Client: How does the starting design, a 63-residue minibinder, sit on its target, dynein axonemal light chain 1?

Target: MAKATTIKEALSRWEEKTGQKPSDAKEIKLYAQIPPIEKMDASLSTLGNCEKLSLSTNCIEKIANLNGLKNLRILSLGRNNIKNLNGLEAVGETLEELWISYNFIEKLKGIHVMKKLKILYMSNNLVKDWAEFLKLAELPCLEDLVFVGNPLEEKHSAEGNWIDEATKRVPKLKKLDGTPVIKEDEEEES

Starting binder: MTIIQKFDVDPDITISLDEDDNVTVTSSDEDDNVSASLVKKDKVGYLFEVKLNGHTWKVRKPI

In silico complex, binder last:
Amino acid sequence: MAKATTIKEALSRWEEKTGQKPSDAKEIKLYAQIPPIEKMDASLSTLGNCEKLSLSTNCIEKIANLNGLKNLRILSLGRNNIKNLNGLEAVGETLEELWISYNFIEKLKGIHVMKKLKILYMSNNLVKDWAEFLKLAELPCLEDLVFVGNPLEEKHSAEGNWIDEATKRVPKLKKLDGTPVIKEDEEEES
Amino acid sequence: MTIIQKFDVDPDITISLDEDDNVTVTSSDEDDNVSASLVKKDKVGYLFEVKLNGHTWKVRKPI
Repeated sequence: MAKATTIKEALSRWEEKTGQKPSDAKEIKLYAQIPPIEKMDASLSTLGNCEKLSLSTNCIEKIANLNGLKNLRILSLGRNNIKNLNGLEAVGETLEELWISYNFIEKLKGIHVMKKLKILYMSNNLVKDWAEFLKLAELPCLEDLVFVGNPLEEKHSAEGNWIDEATKRVPKLKKLDGTPVIKEDEEEES
Repeated sequence: MTIIQKFDVDPDITISLDEDDNVTVTSSDEDDNVSASLVKKDKVGYLFEVKLNGHTWKVRKPI
């Protein structure tokens, strides 16, 4: 019977607790609300100075209302009910880290708009096809990927070839699932 | 206690593991009610259970 916490209510609680105005803040933590947040409403648009926003551990279904966050570098959306990446385009020019593990994402449509994304943690989603995974190769800056717990990863780990097959397809990765990627074709001139 | 491994669950939550497999968890917010325990350790990695403000989930860390 408890109504969802709205973004406006969460920001009010955050402001009371921290003594900071949300519009002036560089880091805002709205994770694990009780009751959980269900909607990313228009109150988010006031966060023009925010560089790090956490909305993890809520019940959000749709990414929305990020167009006012012109300085956003780090977005945490893990442990929500998100099914696709629609709505992330609003921060594609600035976002460097996306933490979106434990959602229901099957398709990576739209990921290519992330021009500065270096870190993508998306463990425990529902990606099952190499065709979707290959979209990550379009990311010009991606270096650190966590993908463990997706059906694609589970299948290929059971076959013993997950790391090799993933790194072939996204060769610029420097880290995969917490482990540095060792490139076989590095040349030693000594 | 010597911490031998740290890993980030997300930007705000870090699990630390010491030499004796004792698990601690920290949050970026000191008012959080957060805890973690080691559920399983085997040849492929670790499985932790994390609790945060009444929410519970499991985290796998491969070796």

Consultant: It lies across the target's strands and adjoining loops. Binder Asp10 and Asp12 pair with target Arg79 and Lys52, while Pro11 rests on target Ile74, Ser76 and Trp99. Binder Asp32 and Leu52 meet target Tyr31, and the sixth strand runs past target Thr57, Arg79 and Tyr102. All structures and outcomes here are computed, not measured.

Client: The first trial changes binder Pro11 to Asp and Ser28 to Asp; the serine hydrogen-bonds to target Lys29. Is this variant predicted to bind worse than the parent sequence?

Consultant: Yes, worse. Asp11 only grazes target Ser54 and Ser76, and Asp28 finds no lasting partner. Losing proline's nonpolar packing, the serine's bonds, or both could explain it.

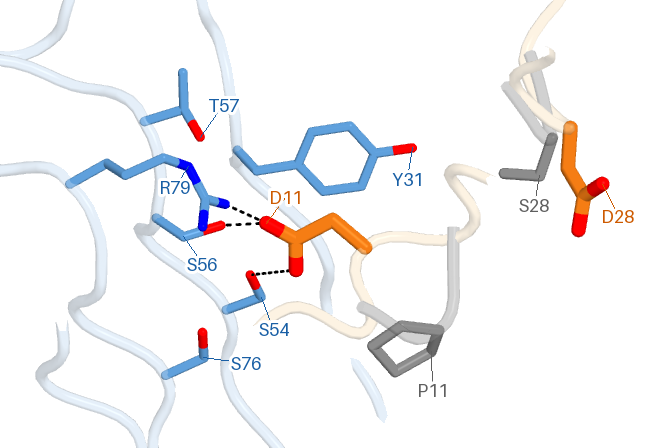
Pro11 to Asp and Ser28 to Asp near target Tyr31, Ser54 and Ser76, with the old binder overlaid on the new pose: old side chains gray, new orange, target blue. Only one of the repeated predictions is pictured each time, with dashes for its possible hydrogen bonds; some don't hold up in repeat predictions, and the text doesn't count them.

Client: Binder Asp42, with no steady target contact, goes to Thr, and Trp57, lying against target Arg79, to Tyr. Would predicted binding differ?

Consultant: Yes, it is stronger, and this becomes the parent sequence. Tyr57 packs against both target Thr57 and Arg79, while Thr42 makes no steady contact. The smaller ring may fit better, though the mutations are not separated.

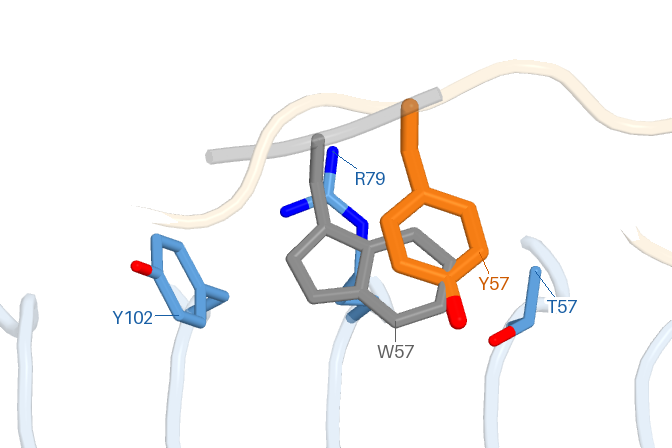
Trp57 to Tyr, with target Thr57, Arg79 and Tyr102.

Client: Take binder Tyr57 to His, and Lys58, whose backbone bonds to target Arg79, to Arg. Is that bad news for modelled binding?

Consultant: Yes, bad news. His57 keeps target Arg79 but loses Thr57, and Arg58's backbone bonds to target Tyr102 instead. Histidine may be too small or polar to span both neighbours.

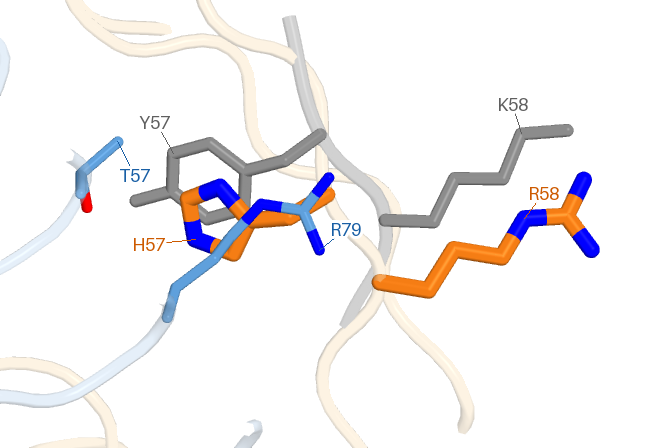
Tyr57 to His and Lys58 to Arg, with target Thr57 and Arg79.

Client: Binder Asp12 forms salt bridges with target Lys29 and Lys52; Arg60 bonds to target Tyr102, Asn124 and Glu154. How does Asp12 to Trp with Arg60 to Ser compare in predicted affinity?

Consultant: It falls short of the parent sequence. Trp12 lies against both lysines, and Ser60 keeps only the backbone bond to target Tyr102. Added bulk apparently cannot make up for the lost charge pairs.

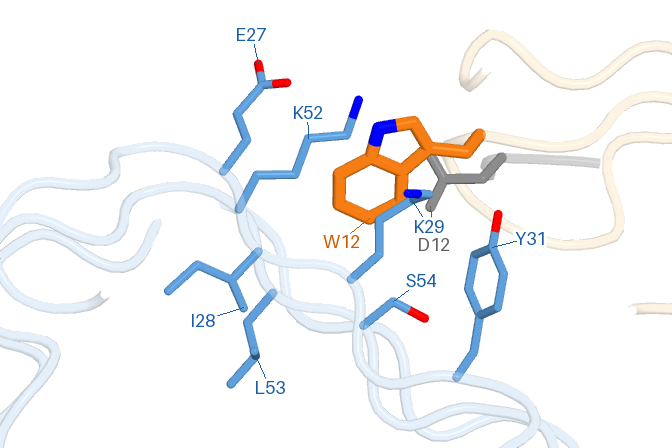
Asp12 to Trp, with target Lys29, Tyr31, Lys52 and Ser54.

Client: Binder Asp32, which hydrogen-bonds to and rests on target Tyr31, goes to Asn, and Tyr57, against target Thr57 and Arg79, to Val. Is predicted binding worse?

Consultant: Yes, far worse. No reliable binding arrangement emerges, so there are no new contacts to interpret. Either the missing charge or the missing ring could matter.

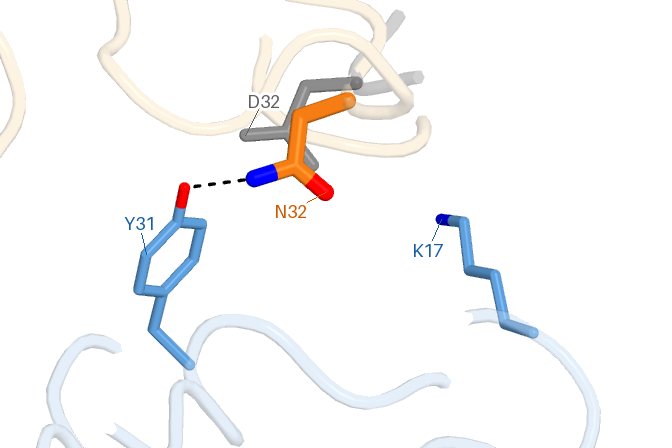
Asp32 to Asn, with target Lys17 and Tyr31.

Client: Binder His55 nestles among target Ala32, Ile34, Pro36 and Thr57, bonding to the backbone of Ala32 and Gln33. Would His55 to Ile with Tyr57 to Ile alter expected binding?

Consultant: Yes, it weakens. Ile57 keeps tyrosine's partners, but Ile55 loses target Pro36 and both hydrogen bonds. A hydrocarbon side chain cannot satisfy backbone polar groups, which may contribute.

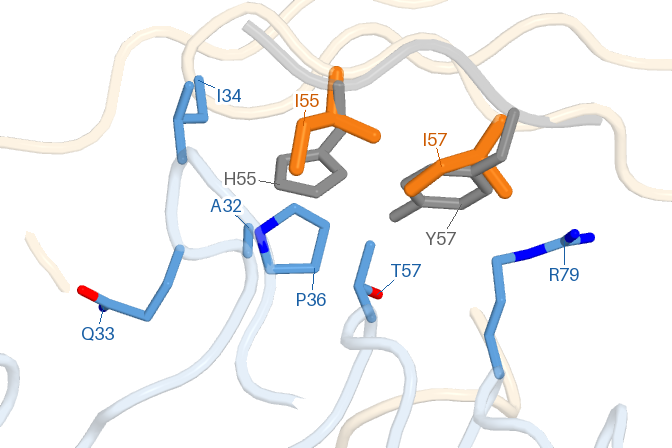
His55 to Ile and Tyr57 to Ile, with target Ala32, Gln33, Ile34, Pro36, Thr57 and Arg79.

Client: What about binder Asp32 to Leu, at target Tyr31, and Arg60 to Ala, at target Tyr102, Asn124 and Glu154? Does that hurt the prediction?

Consultant: Yes, it does. Leu32 touches target Tyr31 without a hydrogen bond, and Ala60 merely brushes Tyr102. Both remove polar interactions, and either loss might be responsible.

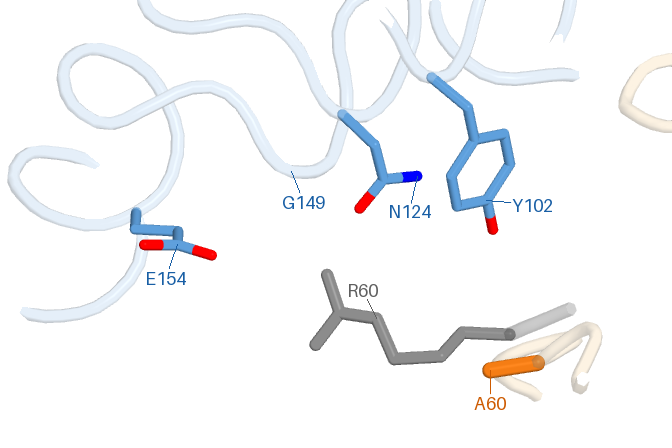
Arg60 to Ala, with target Tyr102, Asn124 and Glu154.

Client: Binder Asp32 to Asn, at target Tyr31, now comes with Pro62 to Ala; the proline rests on target Val148. How does predicted affinity compare?

Consultant: It falls far short, with no trustworthy pose. Both variants containing Asn32 fare this way, suggesting the charge matters, though each carries a second mutation.

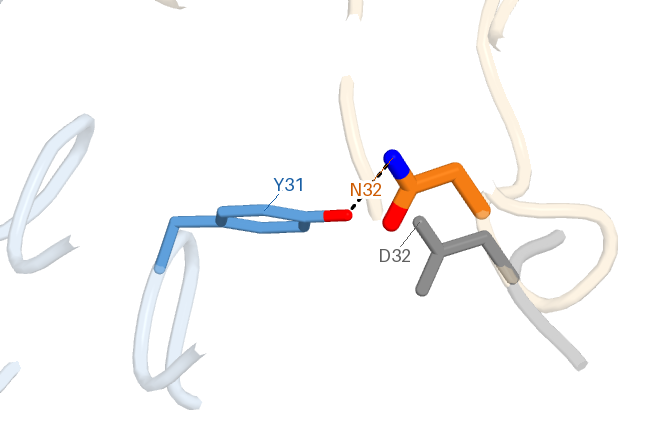
Asp32 to Asn, with target Tyr31.

Client: Binder Tyr57, against target Thr57 and Arg79, goes to Phe alone. Is predicted binding worse?

Consultant: No, it's better, and Phe57 enters the parent sequence. The ring keeps both partners, so the contacts do not explain the gain. Perhaps the hydroxyl gives up water without finding a good bond in return.

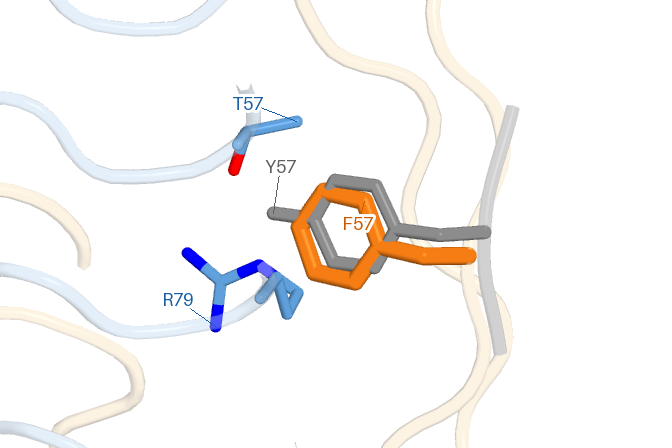
Tyr57 to Phe, with target Thr57 and Arg79.

Client: Binder Ile13, without a steady target contact, goes to Leu, and Ser28, bonded to target Lys29, to Gly. Would modelled binding differ?

Consultant: Yes, it is stronger, and both are carried forward. Leu13 just reaches target Arg79. Gly28's backbone bonds to target Lys29 and Tyr31, and binder Asp29 gains a backbone bond to that tyrosine. Glycine's flexibility may let the loop settle closer, but leucine could contribute too.

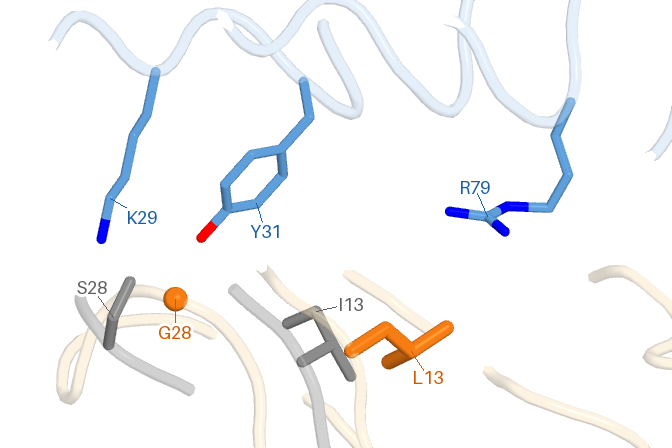
Ser28 to Gly and Ile13 to Leu, with target Lys29, Tyr31 and Arg79.

Client: Binder Phe57, against target Thr57 and Arg79, goes to Leu, and Ile63, against target Tyr121, Val146 and Asp177, to Val. Is that bad news for predicted binding?

Consultant: Yes, very bad. Leu57 retains only target Arg79, and Val63 has no stable contact. Trimming these side chains probably loosens the packing at two separate patches.

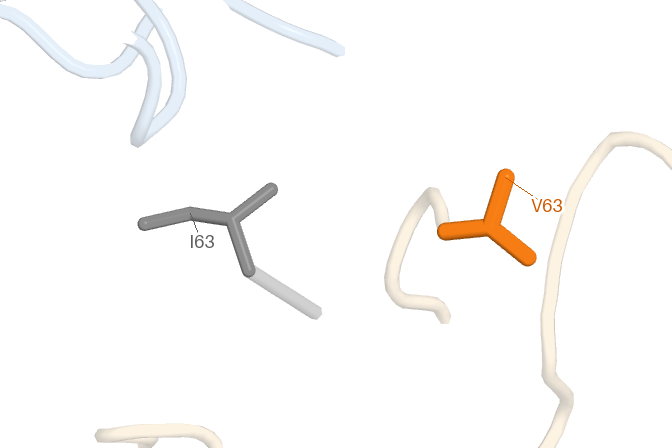
Ile63 to Val, with the old binder overlaid on the new pose and no target residue near enough to draw.

Client: Binder Pro11 now rests on target Lys52, Ser76 and Trp99, and Arg60 bonds to target Tyr102, Asn124 and Glu154. How does Pro11 to Asp with Arg60 to Trp compare in expected affinity?

Consultant: It falls far short. Asp11 pairs with target Lys52, bonds to Ser76 and touches Trp99, but binder Asp12 loses target Lys29. Trp60 keeps only the backbone bond to target Tyr102. The new polar contacts seem not to offset these losses.

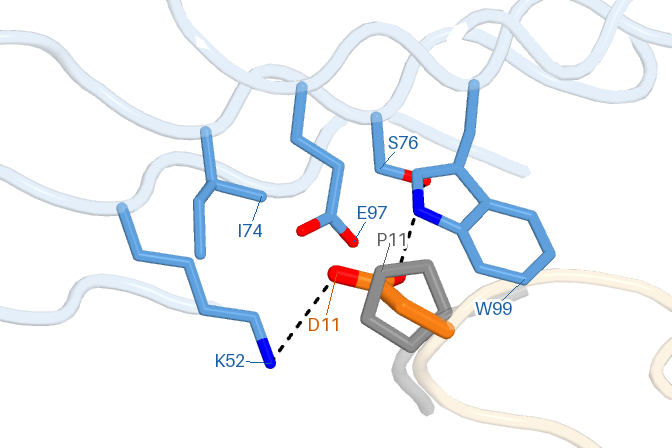
Pro11 to Asp, with target Lys52, Ser76 and Trp99.

Client: Binder Asp10, paired with target Arg79, goes to Glu, and Ile63, against target Tyr121, Val146 and Asp177, to Met. Is predicted binding worse?

Consultant: Yes, far worse. Glu10 trades the salt bridge for hydrogen bonds to target Ser56 and Ser76, and Met63 loses its hold. Length and shape may matter even when charge and nonpolar character are preserved.

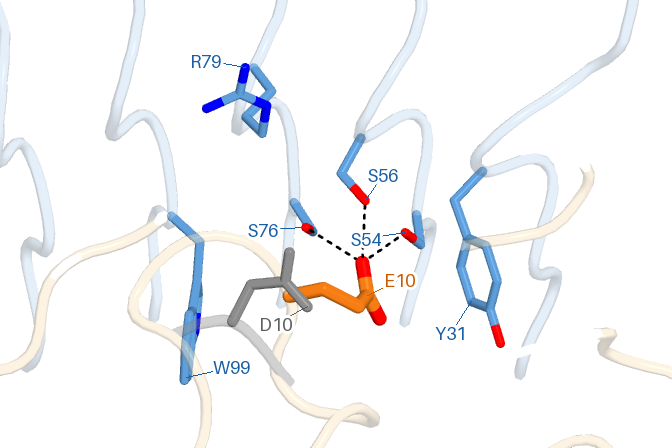
Asp10 to Glu, with target Ser56, Ser76 and Arg79.

Client: Binder Leu13, grazing target Arg79, goes to Ala. Lys61, which lies on target Val148 and pairs with Glu154, goes to Ile. Would modelled binding differ?

Consultant: Yes, it is much weaker. Neither new residue keeps a steady contact, the binder shifts, and its Asp10 leaves target Arg79 for Lys29 and Lys52. Lysine may anchor that end, although shrinking Leu13 could also disturb the binder.

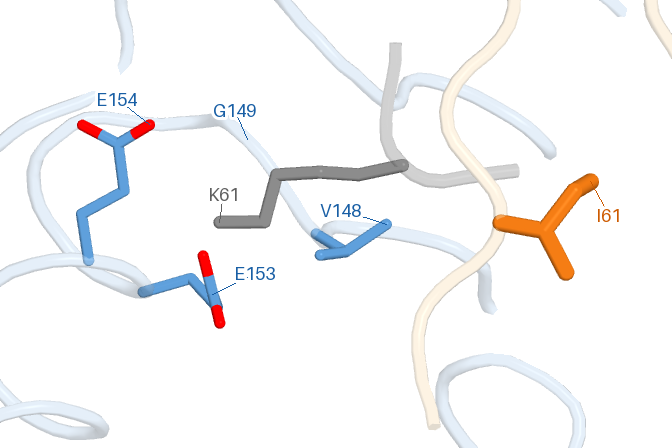
Lys61 to Ile, with target Val148 and Glu154.

Client: Binder Asp32, bonded to and resting on target Tyr31, goes to Glu alone. Does that hurt predicted binding?

Consultant: Yes, greatly. Glu32 still touches the tyrosine but loses the hydrogen bond, and binder Asp12 loses its bonds to target Lys29 and Ser54. Charge alone is insufficient; the extra carbon probably misplaces the carboxylate.

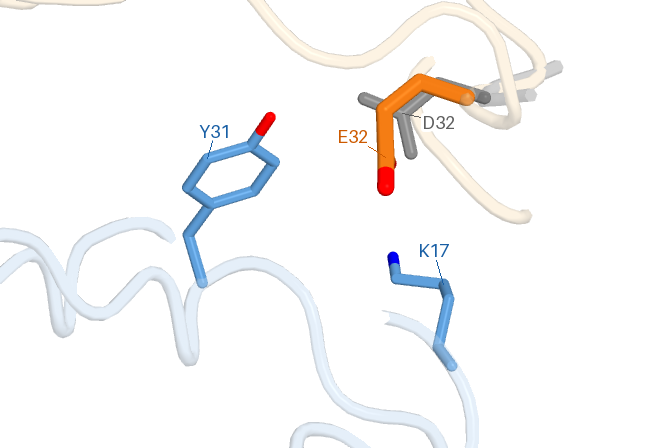
Asp32 to Glu, with target Lys17 and Tyr31.

Client: Which design comes out best, and what does this target want?

Consultant: The best carries Ile13 to Leu, Ser28 to Gly, Asp42 to Thr and Trp57 to Phe. It is predicted to bind far better than the start, with a confidently modelled interface.

Final binder: MTIIQKFDVDPDLTISLDEDDNVTVTSGDEDDNVSASLVKKTKVGYLFEVKLNGHTFKVRKPI

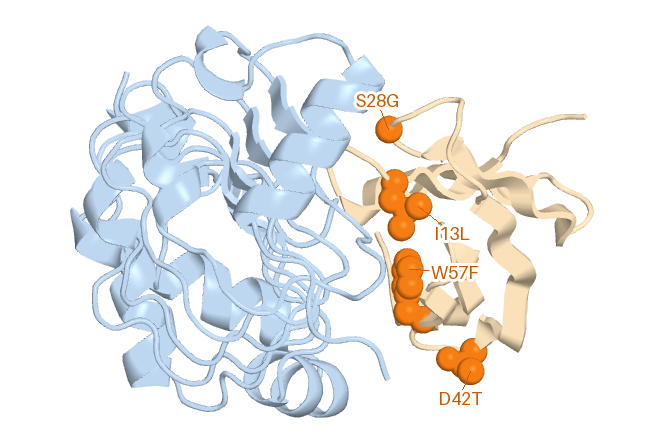
The final complex, target pale blue and binder pale orange, with side chains that differ from the start as orange spheres.

Consultant: The clearest preferences in the predictions, from single mutations, are binder Phe57 over tyrosine against target Thr57 and Arg79, and binder Asp32 over glutamate at target Tyr31.

Paired mutations give less certain guidance. They favor aspartates at binder positions 10 and 12, facing target Arg79 and Lys29, with Pro11 against target Trp99. They also favor flexible Gly28 alongside Leu13, and His55 for bonding to the target backbone. At the binder's tail, they favor positive Arg60 and Lys61 near target Glu154, and branched, nonpolar Ile63 against target Tyr121 and Val146.

The predictions argue against lengthening or neutralizing these aspartates, putting an acid at binder position 11, replacing the ring at 57 with an aliphatic side chain, or removing the tail's positive charges.